# Mutations in a minibinder against D-aminoacyl-tRNA deacylase

The target was bacterial D-aminoacyl-tRNA deacylase, which removes D-amino acids from mischarged tRNAs. The site comprised exposed strands, a helix and neighbouring loops.

Target sequence: MKALLQKVNDASVAINGRVYSRIGRGLLVFLCVVRGDTVEDVNYLCKKIPVLRVFDDPSGRMNLSIKEIGGELLVVSQFTLAARLGKGKRLSFDNAESSGKAREMYKLFTNRLTGEGLPVSTGIFGEYMEISLTNAGPVTILVDSREKKPQQQNHKTQTGDLRSSG

Starting binder, 84 residues: DEFDRRIERMLEEQRRITEEFRDRSREAYETLRRILRNRERRFEIFKEGARDDPRIRAEMEEIAEDEAREFEELVERYRRELAQ

Backbone model:
């Protein structure tokens, strides 16, 4: 599962030329559900994103998380993050999950982020959206749940990690 | 508008539930309040902008229902934690 994070002073989603949702200071998250993603990939990203230290403290150092600044999340589905260079001029998206499964994983992701105690706004999955943002830094980070260190097993409890820890 | 009243009722219920925590847990109250304010603001923006499209209204209603359910799940977690 891929998440492209942008640190923003503001971000908004417009649909048919009209604003649908907006956040102030926080993170814009472009989410890509990759083929074969599971609840474990959702859990990994939803545990990492809230604690990433990308916001400035009073000394001007990136020592604060989105939780510590009281920031907001805007989560937008973006399957094109799965793009690969194909032969010729075409992009391949064969690694992107099917629309139906991707929609369900996207809903689970936004639910689990809200469960971390964060304000989460979204676009509309599958809609044509116009995204406006002010990236402040700039700070742009790609987080990929498949690039974990070689821990072929997560060292315990493969299933039910978040299911049992309510 | 029946659509608006339906969404307003869901948000009003979440507001009532949030107030349950005001004197029980500062952390729970502030967390739920921030989530709710974000959802209220989004609905106000939606009413001013994208509401007139029937297809987008149907999506917004589905999202609001999912979010109400998610809010209840988080509330129930706090209730369990406070009962211990």
């Amino acid at each position: 599962m891929k998440a492209l994070l942008q640190k923003v002073n503001d971000a908004s989603v417009a649909i048919n030329g009209r604003v649908y949702s907006r956040i102030g200071r926080g993170l814009l998250v472009f989410l890509c559900v990759v083929r074969g993603d599971t609840v474990e990939d959702v859990n990994y990203l939803c545990k990492k994103i809230p604690v990433l230290r990308v916001f400035d403290d009073p000394s001007g150092r990136m020592n604060l998380s989105i939780k510590e600044i009281g920031g907001e999340l805007l989560v937008v589905s973006q399957f094109t993050l799965a793009a690969r260079l194909g032969k010729g001029k075409r992009l391949s998206f064969d690694n992107a999950e099917s629309s139906g499964k991707a929609r369900e994983m996207y809903k689970l992701f936004t639910n689990r982020l809200t469960g971390e105690g964060l304000p989460v706004s979204t676009g509309i999955f599958g809609e044509y959206m116009e995204i406006s943002l002010t990236n402040a830094g700039p700070v742009t980070i790609l987080v990929d749940s498949r690039e974990k260190k070689p821990q072929q097993q997560n060292h315990k409890t493969q299933t039910g990690d978040l299911r049992s820890s309510g | 508008d029946e659509f608006d009243r339906r969404i307003e009722r869901m948000l009003e219920e979440q507001r009532r539930i949030t107030e349950e925590f005001r004197d029980r847990s500062r952390e729970a109250y502030e967390t739920l309040r921030r989530i709710l304010r974000n959802r209220e603001r989004r609905f106000e923006i939606f009413k001013e902008g994208a509401r007139d499209d029937p297809r987008i209204r149907a999506e917004m209603e589905e999202i609001a229902e999912d979010e109400a359910r998610e809010f209840e799940e988080l509330v129930e977690r706090y209730r369990r934690e406070l009962a211990q």

All structures and outcomes here were computed, and none was measured. Each candidate was made from, and compared with, the best design so far, called the template. Mutations were always in the binder, whose second and third helices faced the target.

## 1. Positions 31, 46, 63 and 70

Mutating Thr31 to Glu, Phe46 to Tyr, Ile63 to Glu and Glu70 to Lys left computed binding about level, and the template stayed. Glu63 gained hydrogen bonds to target Tyr20 and Thr122, but Tyr46 lost the packing on Tyr20, and Glu31 only grazed target Gly117. Lys70 still lay against target Asn111. Gains and losses may have cancelled.

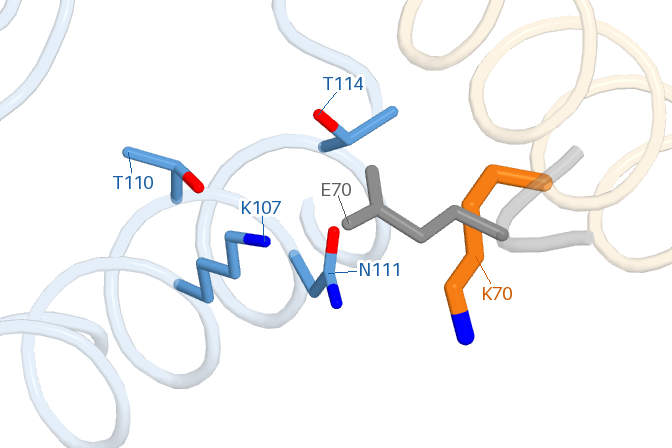
Glu70 to Lys near target Lys107, Asn111 and Thr114, with the old side chain gray, the new one orange and target residues blue. Dashes in these pictures mark polar contacts in a single prediction; the discussion ignores those that don't recur across predictions.

## 2. Positions 59 and 80

Computed binding fell sharply with Glu59 to Phe and Arg80 to Asn. No reliable complex emerged. Glu59 had formed a salt bridge with target Arg103 and rested on target Ile124, whereas Arg80 had no lasting contact, making position 59 the likelier cause.

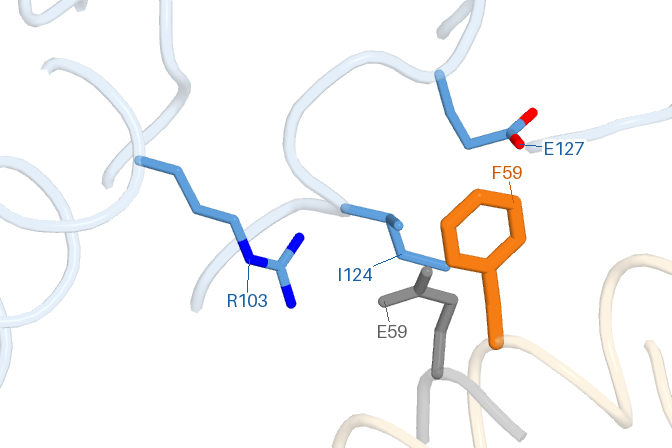
Glu59 to Phe beside target Arg103, Ile124 and Glu127.

## 3. Position 42

Arg42 to Glu alone sent computed binding far down. Arg42 had lain against target Ser21, and the mutant could not be placed with confidence. A shorter, oppositely charged side chain apparently could not serve along these strands.

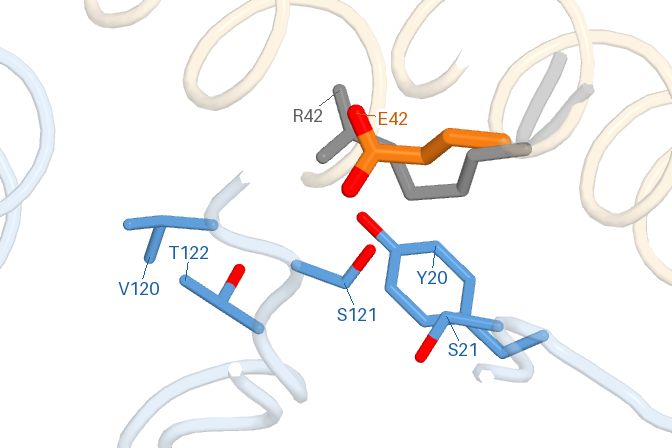
Arg42 to Glu, overlaid on the template's pose, near target Ser21, Val120 and Ser121.

## 4. Positions 34 and 41

Pairing Arg34 to Tyr with Arg41 to Leu lowered computed binding greatly, and left the binder's position uncertain. Arg34 had touched target Gly70 and Pro119 and hydrogen-bonded to the target's Gly71 backbone. Arg41 had formed a salt bridge with target Glu72, which leucine cannot do. Either loss could have mattered.

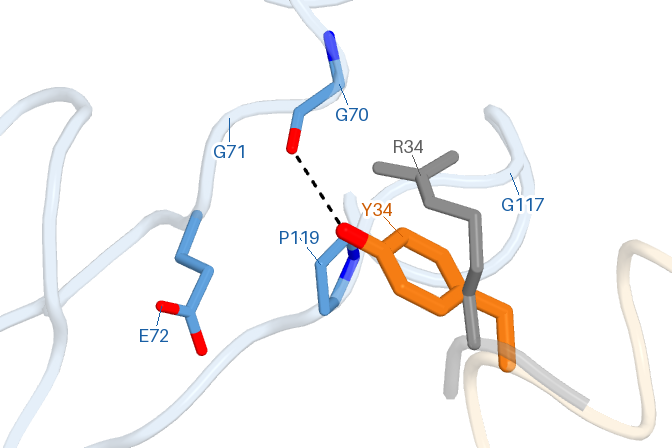
Arg34 to Tyr near target Gly70, Gly71 and Pro119.

## 5. Positions 39 and 70

With Arg39 to Gln and Glu70 to Gln, computed binding went up, and this candidate became the template. Gln39 gave up a marginal contact with target Thr114, while Gln70 packed against both Asn111 and Thr114 on the target helix. A neutral amide may suit those uncharged polar neighbours, although neither mutation was tested alone.

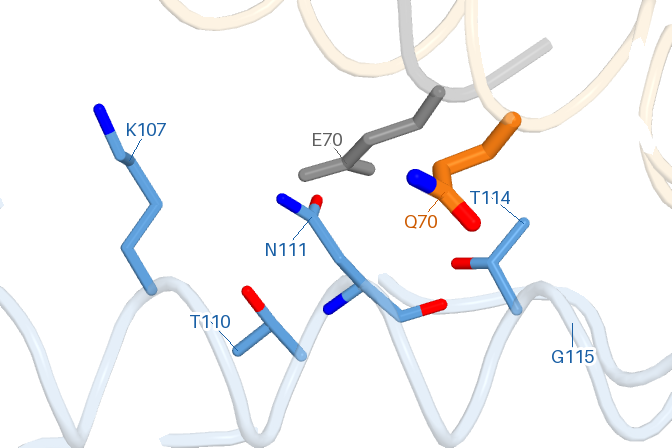
Glu70 to Gln beside target Asn111 and Thr114.

## 6. Position 45

Ile45 to Asn brought computed binding down. Isoleucine had covered target Val19 and Tyr20, but asparagine only brushed Tyr20. This strand surface probably preferred a nonpolar partner to a polar amide.

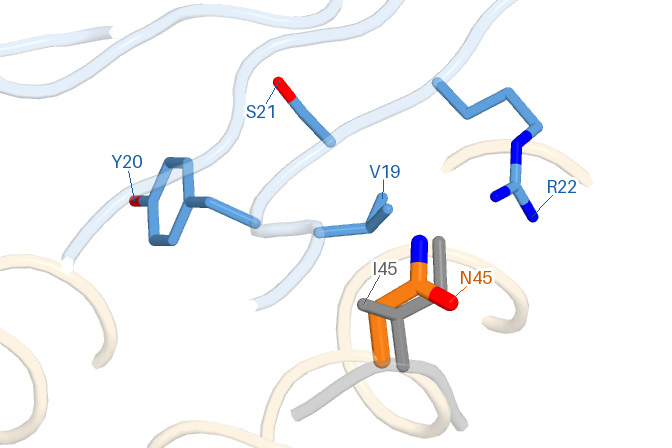
Ile45 to Asn beside target Val19 and Tyr20.

## 7. Positions 59 and 62

A steep drop in computed binding followed Glu59 to Asp and Glu62 to Met. No dependable pose remained. Both glutamates had paired with target Arg103, and Glu62 also with target Lys107. Aspartate kept the charge with less reach and methionine removed it, plausibly weakening the match to this basic patch.

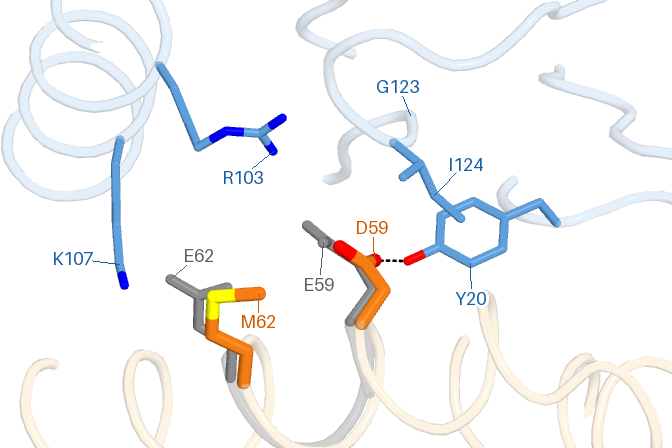
Glu59 to Asp and Glu62 to Met near target Arg103, Lys107 and Ile124.

## 8. Position 55

Arg55 to Leu raised computed binding and was carried into the template. Leucine gave up a salt bridge with target Glu127 but still packed against that residue and added target Ile124. Elsewhere, binder Arg42 gained a hydrogen bond to target Ser121. Nonpolar contact on this loop seemed worth more than the ion pair.

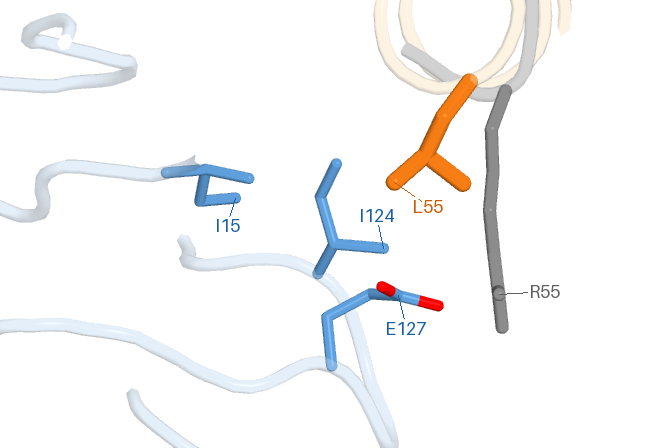
Arg55 to Leu beside target Ile124 and Glu127.

## 9. Position 38

Computed binding went down with Asn38 to His. Histidine lost the hydrogen bond to target Glu72, kept one to target Ser121 and added bonds to the target backbone at Val120 and Ser121. However, binder Ile35, Arg41 and Arg42 all lost contacts, suggesting that the ring disturbed its neighbours in this template.

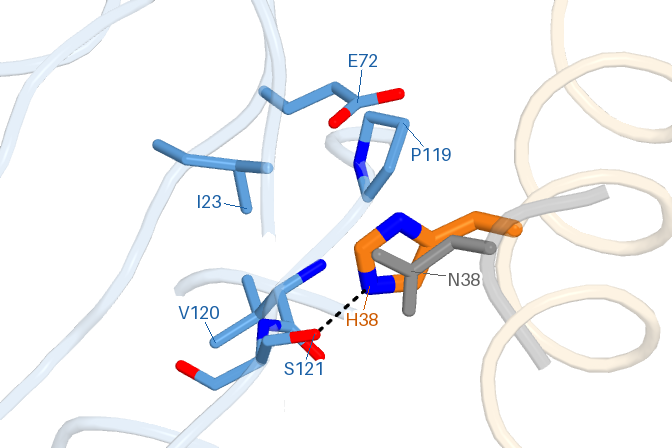
Asn38 to His near target Glu72, Val120 and Ser121.

## 10. Positions 38 and 77

Asn38 to His together with Arg77 to Lys took computed binding far down. His38 bonded to target Glu72 this time, but its neighbours suffered the same losses. Lys77 failed to keep arginine's hydrogen bond to the target's Gly115 backbone. The larger fall than with His38 alone suggested that positive charge could not substitute for arginine's reach and hydrogen-bonding geometry.

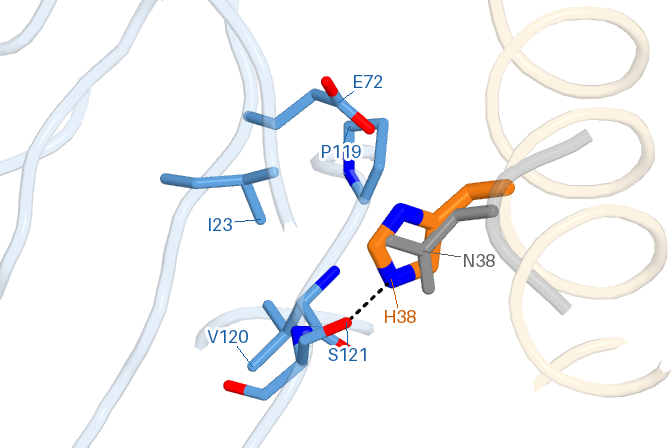
Asn38 to His among target Glu72, Pro119 and Ser121.

## 11. Positions 34, 35, 41 and 66

The combination of Arg34 to Tyr, Ile35 to Asp, Arg41 to Glu and Asp66 to Tyr cut computed binding heavily. The complex was no longer well defined. Arg41 and Asp66 had formed salt bridges with target Glu72 and Lys107, and Ile35 had rested on target Gly117 and Leu118. Charge reversal near Glu72 was one of several possible causes.

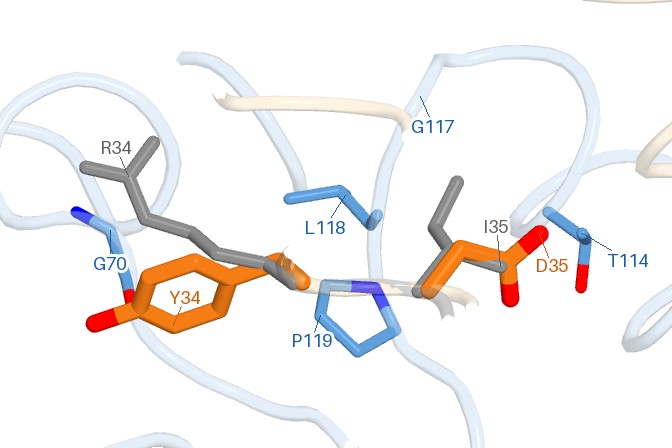
Ile35 to Asp and Arg34 to Tyr, overlaid on the template's pose, near target Gly70, Gly117 and Leu118.

## 12. Position 42

Arg42 to Leu made computed binding plunge, with no trustworthy placement. In this template, arginine had hydrogen-bonded to target Ser121 and the target's Val120 backbone. Neither leucine nor glutamate could replace it, which pointed to a need for a long hydrogen-bond donor.

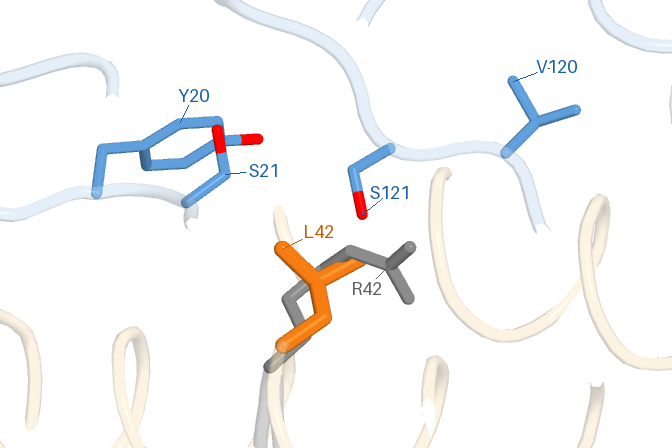
Arg42 to Leu, overlaid on the template's pose, near target Val120 and Ser121.

## 13. Positions 18, 35, 69 and 77

Computed binding was much lower after Thr18 to Ala, Ile35 to Leu, Arg69 to Glu and Arg77 to Glu. Positions 18 and 69 made no persistent target contact, and Leu35 extended its packing to target Pro119. Glu77 lost the bond to the target's Gly115 backbone, a likely but unisolated contributor.

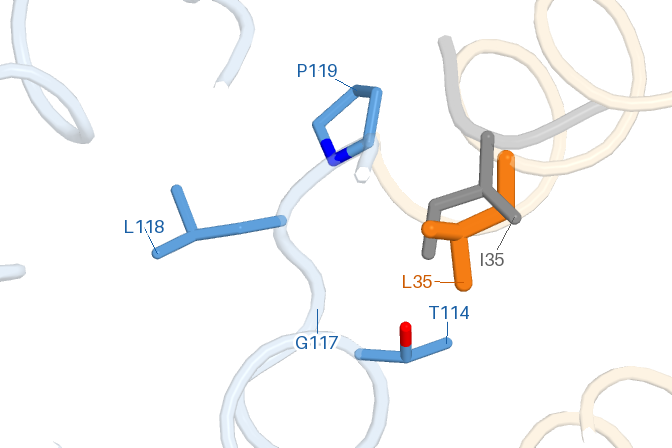
Ile35 to Leu beside target Gly117, Leu118 and Pro119.

## 14. Positions 4, 36, 38 and 46

Asp4 to Phe, Leu36 to Val, Asn38 to His and Phe46 to Leu drove computed binding up, and all entered the template. Phe4 and Val36 had no stable target contact. His38 hydrogen-bonded to target Glu72, Ser121 and the Val120 backbone, and Leu46 restored packing on target Tyr20, which Phe46 had by then lost. Binder Arg42 switched a hydrogen bond from target Ser121 to Thr122, and binder Asp52 paired with target Arg18. Since His38 alone had been unfavourable, the gain presumably depended on the accompanying mutations.

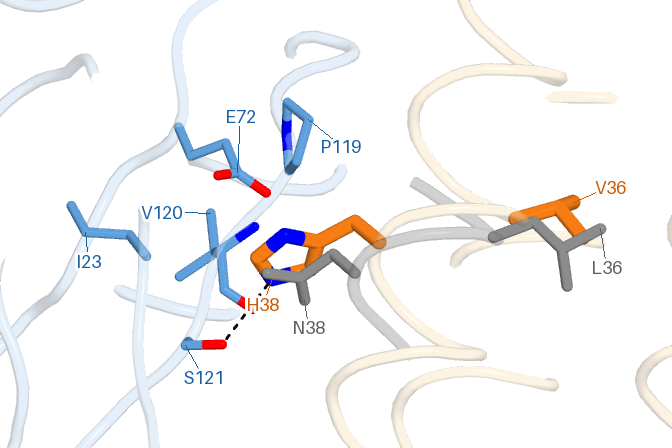
Asn38 to His and Leu36 to Val, with target Glu72, Val120 and Ser121.

## 15. Positions 55, 59, 62 and 74

Mutating Leu55 to Gln, Glu59 to Val, Glu62 to Gln and Leu74 to Tyr sent computed binding steeply down. No convincing pose was found. Leu55 and Glu59 had both packed on target Ile124, and Glu62 had paired with target Lys107, while Leu74 had touched the target only lightly. Losses of packing and charge could not be separated.

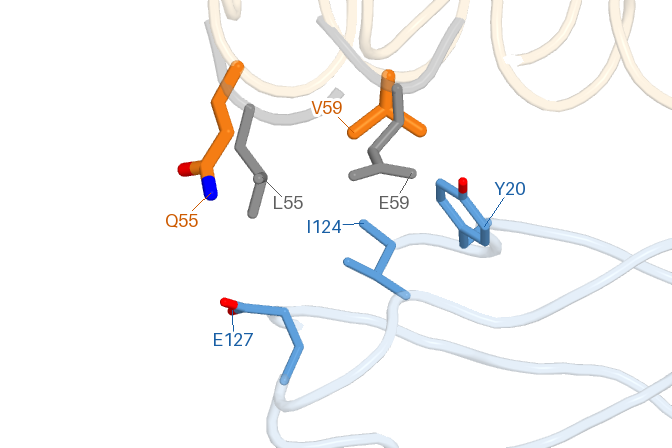
Glu59 to Val and Leu55 to Gln, overlaid on the template's pose, near target Tyr20, Ile124 and Glu127.

## 16. Positions 46 and 59

Leu46 to Met with Glu59 to Tyr produced a large decline in computed binding. Met46 kept the contact with target Tyr20. Tyr59 hydrogen-bonded to target Arg103 but left Tyr20, and binder Leu55 lost its packing on target Ile124 and Glu127. The bulky ring may have displaced Leu55.

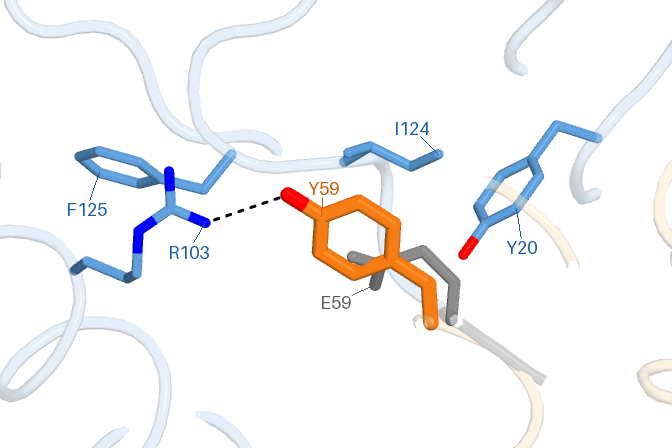
Glu59 to Tyr near target Tyr20, Arg103 and Ile124.

## 17. Positions 46 and 77

Computed binding dropped far with Leu46 to Glu and Arg77 to Leu, and the binder had no settled placement. The mutations put a charge where leucine had met target Tyr20 and removed the side chain that bonded to the target's Gly115 backbone. Both were plausible liabilities.

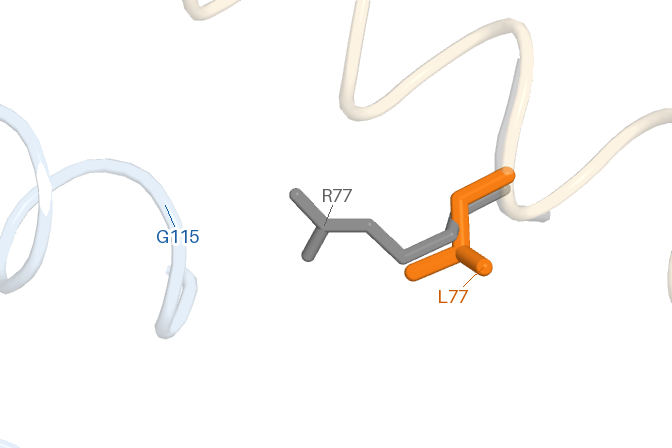
Arg77 to Leu beside target Gly115.

## What the predictions favoured

Candidate 14 was the best overall, with computed binding far above the start and a confidently modelled interface. It carried Phe4, Val36, His38, Gln39, Leu46, Leu55 and Gln70.

Final sequence: DEFFRRIERMLEEQRRITEEFRDRSREAYETLRRIVRHQERRFEILKEGARDDPLIRAEMEEIAEDEARQFEELVERYRRELAQ

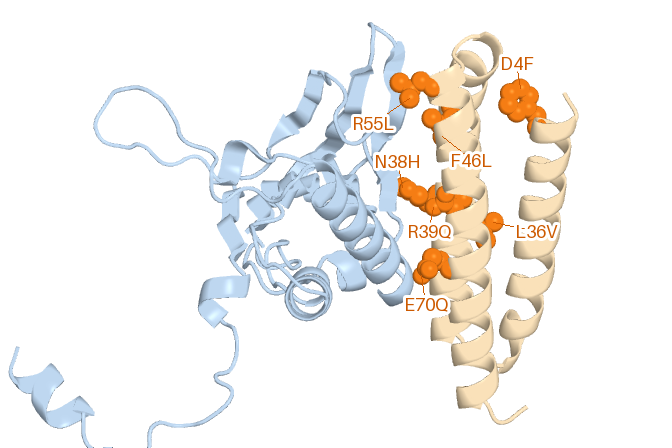
The final complex, with the target pale blue, the binder pale orange and side chains that differ from the start as orange spheres.

The predictions favoured arginine at binder positions 42 and 77, where it could donate hydrogen bonds to the target backbone. They also favoured nonpolar side chains at binder position 45, against target Val19 and Tyr20, and position 55, against target Ile124.

Evidence from combined mutations was less direct. It supported binder Leu46 on target Tyr20, Gln70 on the target helix, Arg41 opposite target Glu72, and acidic residues at binder positions 62 and 66 opposite target Lys107. Binder Glu59 appeared worth keeping, since every candidate that replaced it fell sharply, while His38 was favoured only alongside Phe4, Val36 and Leu46. The changes to avoid were replacing the interface arginines, making position 45 polar and stripping acidic residues from the face that met the target's basic patch.